# Editing a minibinder against a cyanobacterial STAS-like protein

The target is a STAS-like domain-containing protein from Cyanophyceae.

Target sequence: MLYKVYDITGKFATDCDSGQELYDLIYPQLEQGKSVELDFTDVGVFASAFFNYAIGQLLQHKIVVDQLNHLLTFKALSPMGHNVLKRVVDNAKQYYADPQSRQAVDTVLEEYAASL

Starting binder sequence: SELEELYYKGIEAKSPEEAIDIGIELYKQGVSPKRIAELIITYLEQNPENPEETLKRMLKRAKKKNPELFRKLIKELKELIFFFLN

Computed backbone of the complex, before any changes:
């Protein structure tokens, strides 16, 4: 299945809701072992909020993780988009492998906010 | 829409102070704190030189100018920031 990400996000792939929309389209296909291609033509701006919801959430499903590199491909993703995606994937692997990581980040942010 | 154009202006702002001032204006016009947190993360992705210092500048200004928004932003940023800063 080919998905044109621009049809979901427009130029700005930056928000959680569009990320969740893409996840909801692709997860059932990937779970069934079907190949998915994401076409980022004309998508120019990326943020971790989008990729975390769209792709990061896939990493909580161990069966899907074993086949992701085989089933999920990215077309026309800019160098910036690649960097954001890589960071999100690396962080999601840690996030879902170690529940204590979630708690530590919450604490760091709360301490940061208190210092202001 | 006018709010949408203002939002994109925030993402493309020339300084962290300008970006968060736009975020504060969006909040006053009814845009959710979640959308404003997304603006902050997007700004950090576009301006990656010193993201921790940039975030500090934005949050400090938000706390001064709109403490209600500041508290809501901290809540929204908890999960979003993990995937950016780690």
């Amino acid at each position: 299945m080919l998905y044109k990400v621009y049809d979901i996000t427009g130029k700005f792939a930056t928000d959680c809701d569009s990320g969740q929309e893409l996840y909801d389209l692709i997860y059932p296909q990937l779970e069934q072992g079907k190949s998915v291609e994401l076409d980022f033509t004309d998508v120019g701006v990326f943020a971790s909020a989008f990729f975390n919801y769209a792709i990061g959430q896939l990493l909580q499903h161990k069966i899907v993780v074993d086949q992701l590199n085989h089933l999920l491909t990215f077309k026309a993703l800019s160098p910036m988009g690649h960097n954001v995606l890589k960071r999100v994937v690396d962080n999601a692997k840690q996030y879902y492998a170690d529940p204590q990581s979630r708690q530590a980040v919450d604490t760091v942010l709360e301490e940061y906010a208190a210092s202001l | 829409s006018e709010l949408e154009e203002l939002y994109y202006k925030g993402i493309e702002a020339k300084s962290p102070e300008e970006a968060i001032d736009i975020g504060i204006e969006l909040y006053k016009q009814g845009v959710s704190p979640k959308r404003i947190a997304e603006l902050i993360i997007t700004y950090l992705e576009q301006n990656p030189e010193n993201p921790e210092e940039t975030l500090k500048r934005m949050l400090k200004r938000a706390k001064k100018k709109n403490p209600e928004l500041f508290r809501k932003l901290i809540k929204e940023l908890k999960e979003l920031i993990f995937f950016f800063l780690n």

All structures and binding changes here are computed, not measured, and reflect how a structure prediction model rates each variant's interface.

## Helix 5 and the middle of helix 3

The first mutant changes the binder's isoleucine 11 to threonine, leucine 55 to valine, phenylalanine 82 to tryptophan and phenylalanine 83 to serine. Ile11 rests against target Phe12, Leu55 grazes target Tyr112, and both phenylalanines lie against target Asn91 and Tyr95. The mutant scores below the starting design, which remains the baseline. The model cannot place it reliably. Losing the Phe83 ring may be costly, but the edits cannot be judged separately.

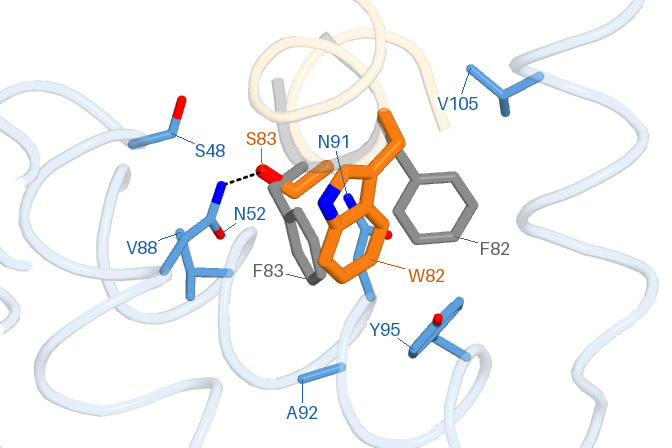
Phenylalanine 83 to serine and phenylalanine 82 to tryptophan near target Asn91 and Tyr95, with old side chains gray, new ones orange and target residues blue. The close-ups each come from a single predicted structure, whose polar contacts are dashed; only those that persist from model to model count as bonds in the text.

Next comes glutamate 45 to aspartate, alone. The binder's Glu45 hydrogen-bonds to the backbone and side chain of target Ser48 and forms a salt bridge with target Arg87. This edit is predicted to strengthen binding and joins the baseline. Asp45 keeps those bonds and sits snugly against Ser48, while binder Lys34 gains a salt bridge with target Asp17. A shorter side chain may hold the same charge in place with less slack.

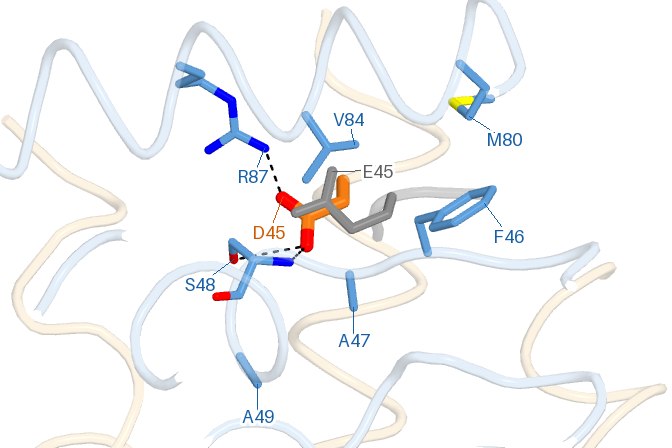
Glutamate 45 to aspartate, beside target Ala47, Ser48 and Arg87.

Aspartate 45 to tryptophan is then paired with phenylalanine 82 to glutamate, replacing the binder's partner for target Ser48 and Arg87 and the ring against target Tyr95. The mutant scores far below the baseline. No dependable complex emerges. Tryptophan cannot form the salt bridge and glutamate puts charge beside an aromatic surface, so either could be responsible.

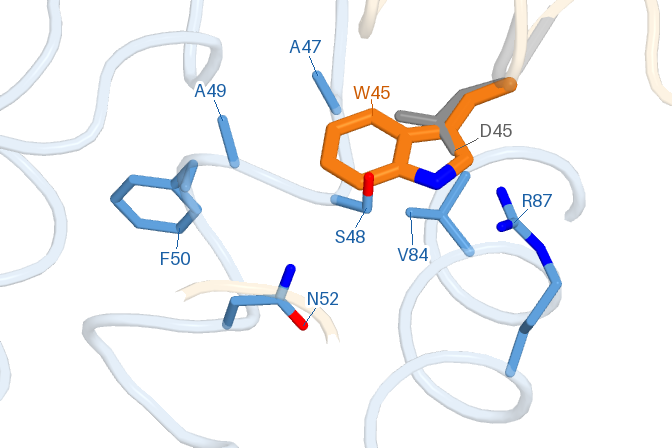
Aspartate 45 to tryptophan, overlaid on the earlier design's pose near target Ser48 and Arg87.

Another mutant combines isoleucine 11 to aspartate, lysine 56 to glutamate, glutamate 79 to arginine and phenylalanine 82 to leucine. The old residues touch target Phe12, Tyr112, Tyr53 (lightly) and Tyr95, respectively. It scores level with the baseline and is set aside. Asp11 loses its contact, Glu56 moves to target Leu116, Arg79 hydrogen-bonds to Tyr53 and Leu82 still meets Tyr95. These positions may be tolerant, or gains and losses may cancel.

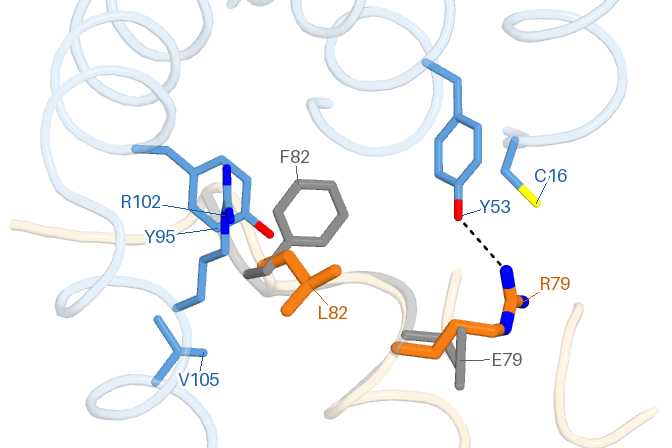
Phenylalanine 82 to leucine and glutamate 79 to arginine, with target Tyr53 and Tyr95.

## Helix 3, the following loop and helices 4 and 5

Proline 48 to isoleucine alters a binder loop residue with no consistent target contact. Predicted binding is essentially unchanged, and the baseline keeps proline. Isoleucine makes no lasting contact either, which probably explains the indifference.

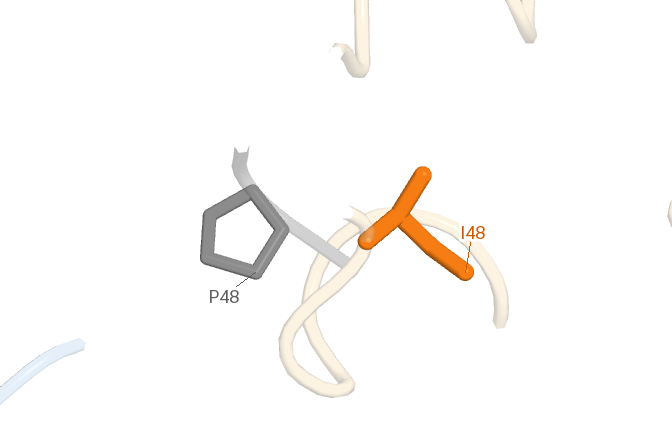
Proline 48 to isoleucine, with no target residue close enough to be drawn.

Aspartate 45 to leucine comes with leucine 59 to valine. In the baseline, Asp45 bonds to target Ser48 and Arg87, and Leu59 leans on target Leu116. The pair is expected to hurt badly. The binder's position becomes uncertain. Leucine is shaped much like aspartate but cannot make its polar bonds, a likely cause, although Val59 may contribute.

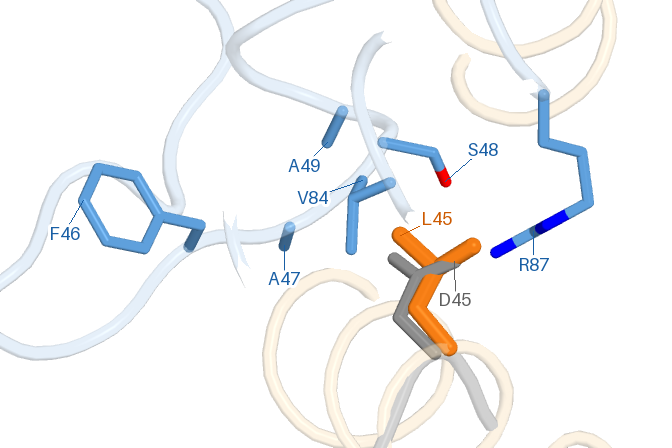
Aspartate 45 to leucine, overlaid on the earlier design's pose beside target Ser48 and Arg87.

The next edits are glutamate 38 to aspartate and phenylalanine 84 to leucine. Binder Glu38 lies against target Asp15 and hydrogen-bonds to the backbone of target Cys16, while Phe84 only brushes target Ser48 and Asn91. Binding is predicted to weaken sharply. The model finds no convincing arrangement. Aspartate may be too short to reach the Cys16 backbone, though the effect of Leu84 is not isolated.

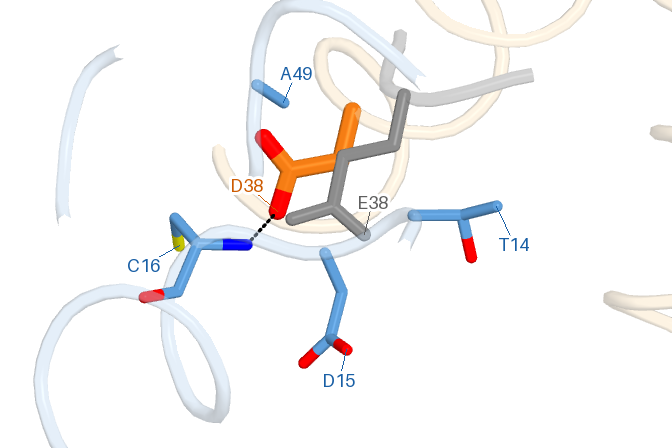
Glutamate 38 to aspartate, near target Asp15 and Cys16.

Phenylalanine 82 to tyrosine adds a hydroxyl to the binder ring that touches target Tyr95. The mutant scores about the same as the baseline and is not kept. Tyr82 also reaches target Ser101 and Val105, so the site seems to have room for it, but wider contact does not guarantee a predicted gain.

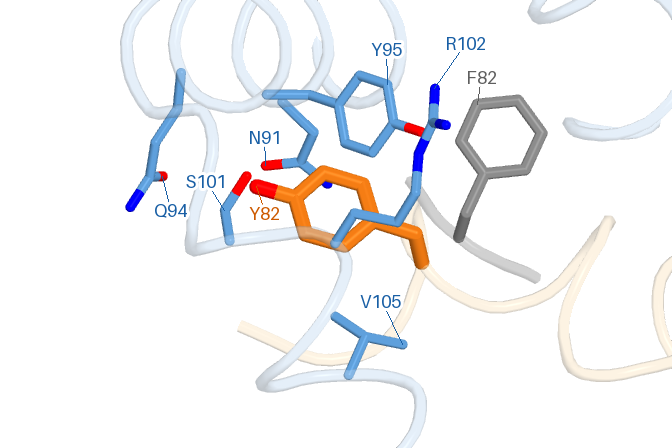
Phenylalanine 82 to tyrosine, among target Tyr95, Ser101 and Val105.

Glutamate 38 to histidine, at the contact with target Asp15 and Cys16, accompanies aspartate 45 to glutamate, at the contact with target Ser48 and Arg87. This mutant scores far below the baseline. It has no well-defined placement. Restoring Glu45 presumably gives up the earlier gain, but the starting design docked with that residue, so suspicion also falls on His38.

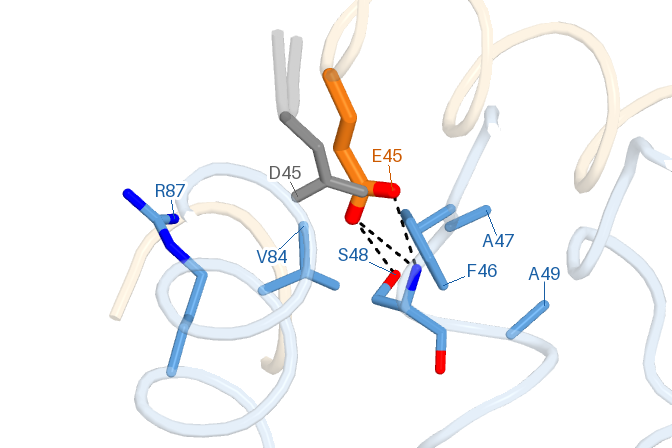
Aspartate 45 to glutamate, near target Ser48 and Arg87.

## Light contacts around the rim

Glutamate 79 to aspartate and phenylalanine 84 to isoleucine change binder residues that skim the target, the first at Tyr53 and the second at Ser48 and Asn91. Together they are expected to make little difference, and the baseline stands. Asp79 brushes target Asn52, and Ile84 adds a faint touch on target Arg87. Contacts this light may contribute little.

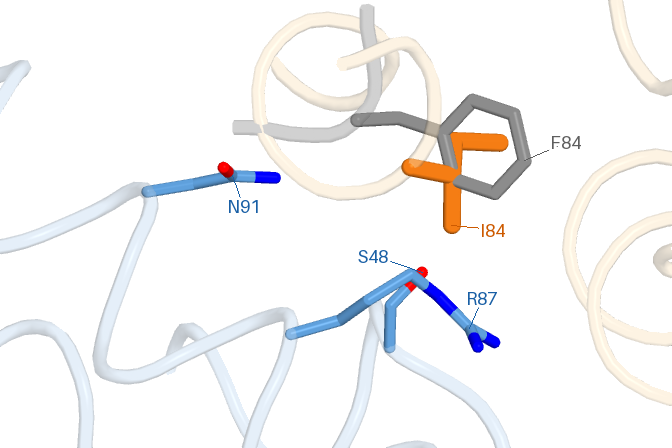
Phenylalanine 84 to isoleucine, with target Ser48, Arg87 and Asn91.

Isoleucine 41 to leucine is combined with glutamate 79 to serine. Binder Ile41 just reaches target Ser48 and Ala49, and Glu79 grazes target Tyr53. The edits are predicted to weaken binding and are dropped. Both new residues keep those light contacts, but the binder shifts: its Lys78 loses a salt bridge with target Glu110, and its Phe82 leaves target Tyr95. New contacts elsewhere apparently fail to compensate, and which edit causes the shift is unclear.

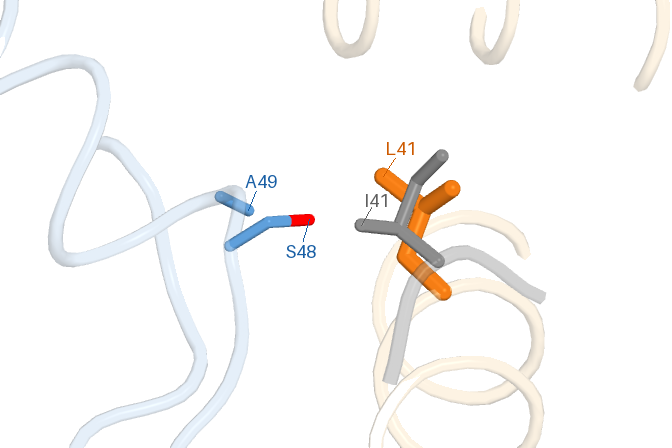
Isoleucine 41 to leucine, beside target Ser48 and Ala49.

Lysine 9 to glutamate, at a binder position with no regular target contact, comes with glutamate 79 to aspartate, near target Tyr53. The mutant scores on a par with the baseline and is not adopted. Glu9 stays clear of the target, while Asp79 forms a salt bridge with target Arg102. That pairing was absent from the previous Asp79 mutant, so it may be too fleeting to matter.

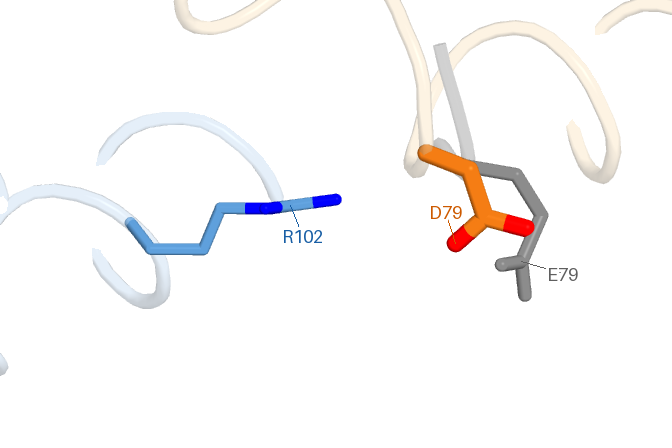
Glutamate 79 to aspartate, with target Arg102.

Isoleucine 81 to valine and phenylalanine 84 to valine shrink neighbors on binder helix 5. Ile81 lightly touches target Val105 and Leu109, as Phe84 does target Ser48 and Asn91. This pair is expected to help, and both edits enter the baseline. The valines still make only slight contact, but binder Phe82 now also meets target Asn91 and Gln94. Less bulk may let the helix settle better, though neither valine is tested alone.

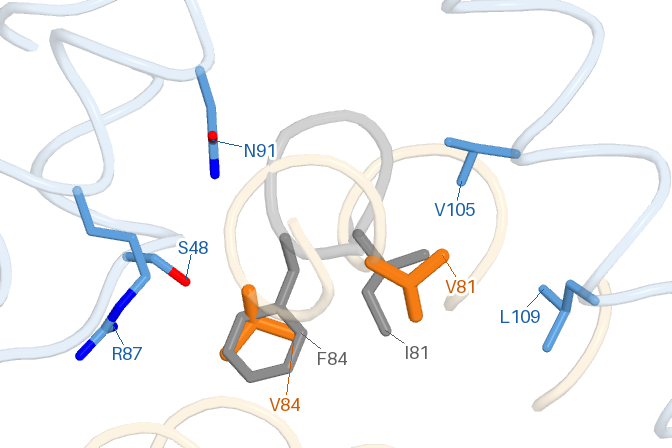
Phenylalanine 84 to valine and isoleucine 81 to valine, with target Arg87, Asn91, Val105 and Leu109.

## Facing the target's Cys16 and its last helices

The following mutant carries lysine 34 to glutamine, glutamate 38 to tryptophan, lysine 63 to glutamate and phenylalanine 82 to tyrosine. On the binder, Lys34 pairs with target Asp17, Glu38 and Lys63 hydrogen-bond to the backbones of target Cys16 and Leu116 respectively, and Phe82 nestles by target Tyr95. It scores far below the baseline. No trustworthy pose results. Since Tyr82 was tolerated earlier, disruption of the polar contacts is the likelier cause.

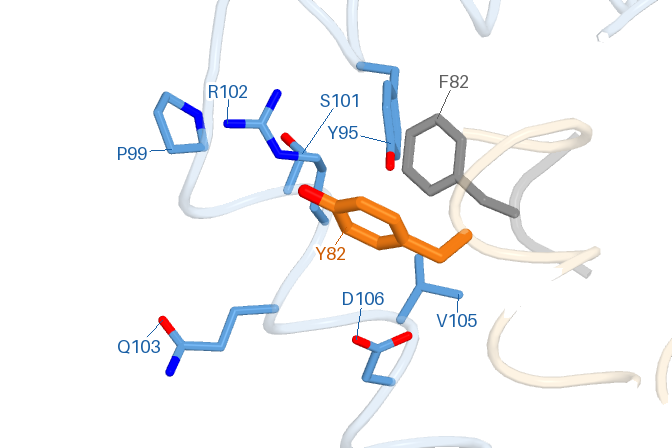
Phenylalanine 82 to tyrosine, overlaid on the earlier design's pose near target Tyr95, Ser101 and Val105.

Proline 48 to isoleucine returns, now with glutamate 79 to proline. In this baseline, Pro48 grazes target Arg87 and Glu79 grazes target Tyr53. Binding is predicted to strengthen, so both edits are carried forward. Ile48 keeps the faint contact, and Pro79 brushes target Asn52 and Tyr53, which does little to explain the gain. Ile48 alone was neutral, hinting at Pro79, but the baseline has changed since then.

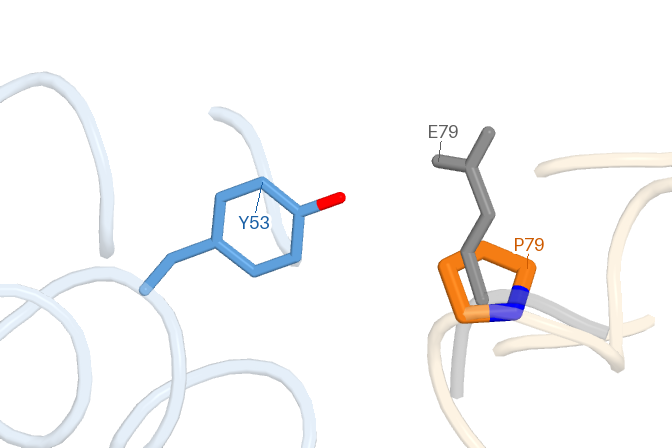
Glutamate 79 to proline, beside target Tyr53.

Isoleucine 24 to valine, proline 51 to alanine and arginine 71 to glutamate come with phenylalanine 82 to tyrosine. Of these binder residues, only Phe82 consistently touches the target, from Asn91 and Tyr95 across to Val105. The mutant scores above the baseline and replaces it. Tyr82 hydrogen-bonds to target Ser101 and reaches target Arg102, while the other new residues remain off the interface. The hydroxyl bond may help, but tyrosine alone was neutral earlier, so indirect effects of the other edits cannot be excluded.

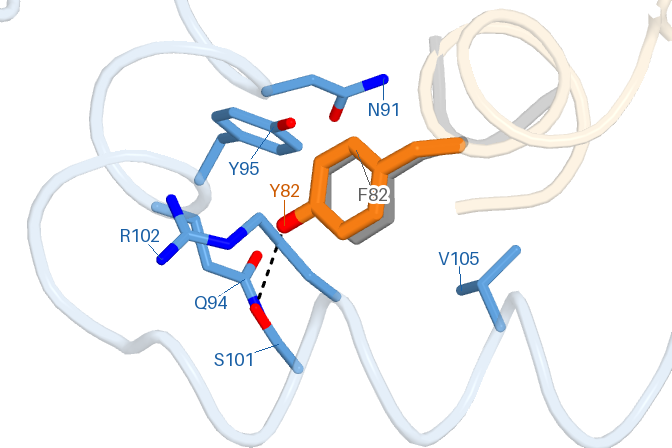
Phenylalanine 82 to tyrosine, among target Asn91, Tyr95, Ser101, Arg102 and Val105.

Glutamate 38 to tryptophan is now made alone, at the binder residue that touches target Asp15 and hydrogen-bonds to the backbone of target Cys16. It is expected to hurt severely and is discarded. Trp38 spreads over target Asp15, Cys16 and Asp17, but the hydrogen bond disappears and binder Lys34 loses contact with Cys16. This loop seems to need a well-placed hydrogen-bond acceptor more than extra surface.

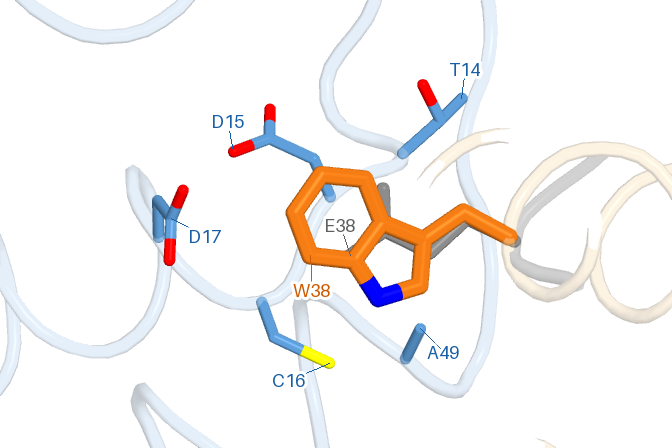
Glutamate 38 to tryptophan, against target Asp15, Cys16 and Asp17.

## The interface as a whole

The best design scores far above the start. It carries Val24, Asp45, Ile48, Ala51, Glu71, Pro79, Val81, Tyr82 and Val84, and its interface is predicted with confidence.

Final binder sequence: SELEELYYKGIEAKSPEEAIDIGVELYKQGVSPKRIAELIITYLDQNIENAEETLKRMLKRAKKKNPELFEKLIKELKPLVYFVLN

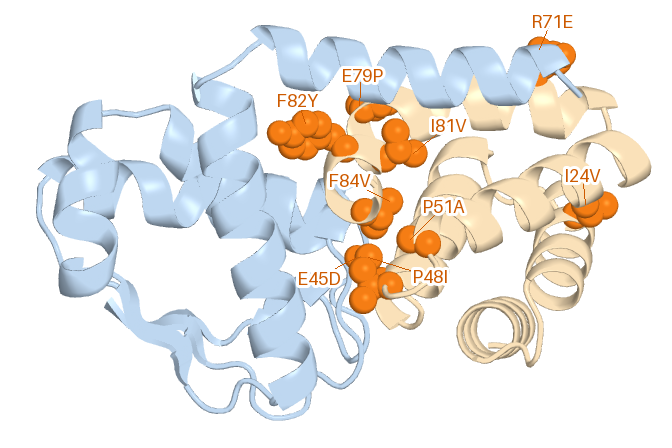
The final complex, with the target pale blue, the binder pale orange and side chains that differ from the start as orange spheres.

The predictions favor acidic anchors of particular lengths on binder helix 3. Position 45 does best with aspartate, which bonds to target Ser48 and Arg87. Position 38 does best with glutamate, which reaches the backbone of target Cys16, with binder Lys34 pairing with target Asp17 alongside.

On helix 5, the favored design sets Phe83 against target Asn52, Val88 and Tyr95, and Tyr82 among target Tyr95, Ser101 and Val105, although phenylalanine and leucine also appear workable at 82. Valines at 81 and 84 are favored as a pair, and position 79 accepts varied side chains. Binder Lys56, Leu59, Lys63, Phe70, Ile74 and Lys78 cover the target's C-terminal stretch, from Asp106 to Leu116, but none is tested individually.

The predictions argue most directly against tryptophan at 38. Mutants with aspartate or histidine there, a hydrophobic residue at 45 or serine at 83 also score lower, though always alongside other edits. Overall, the models favor keeping the polar anchors precisely placed and trimming the bulk beside the aromatic contacts.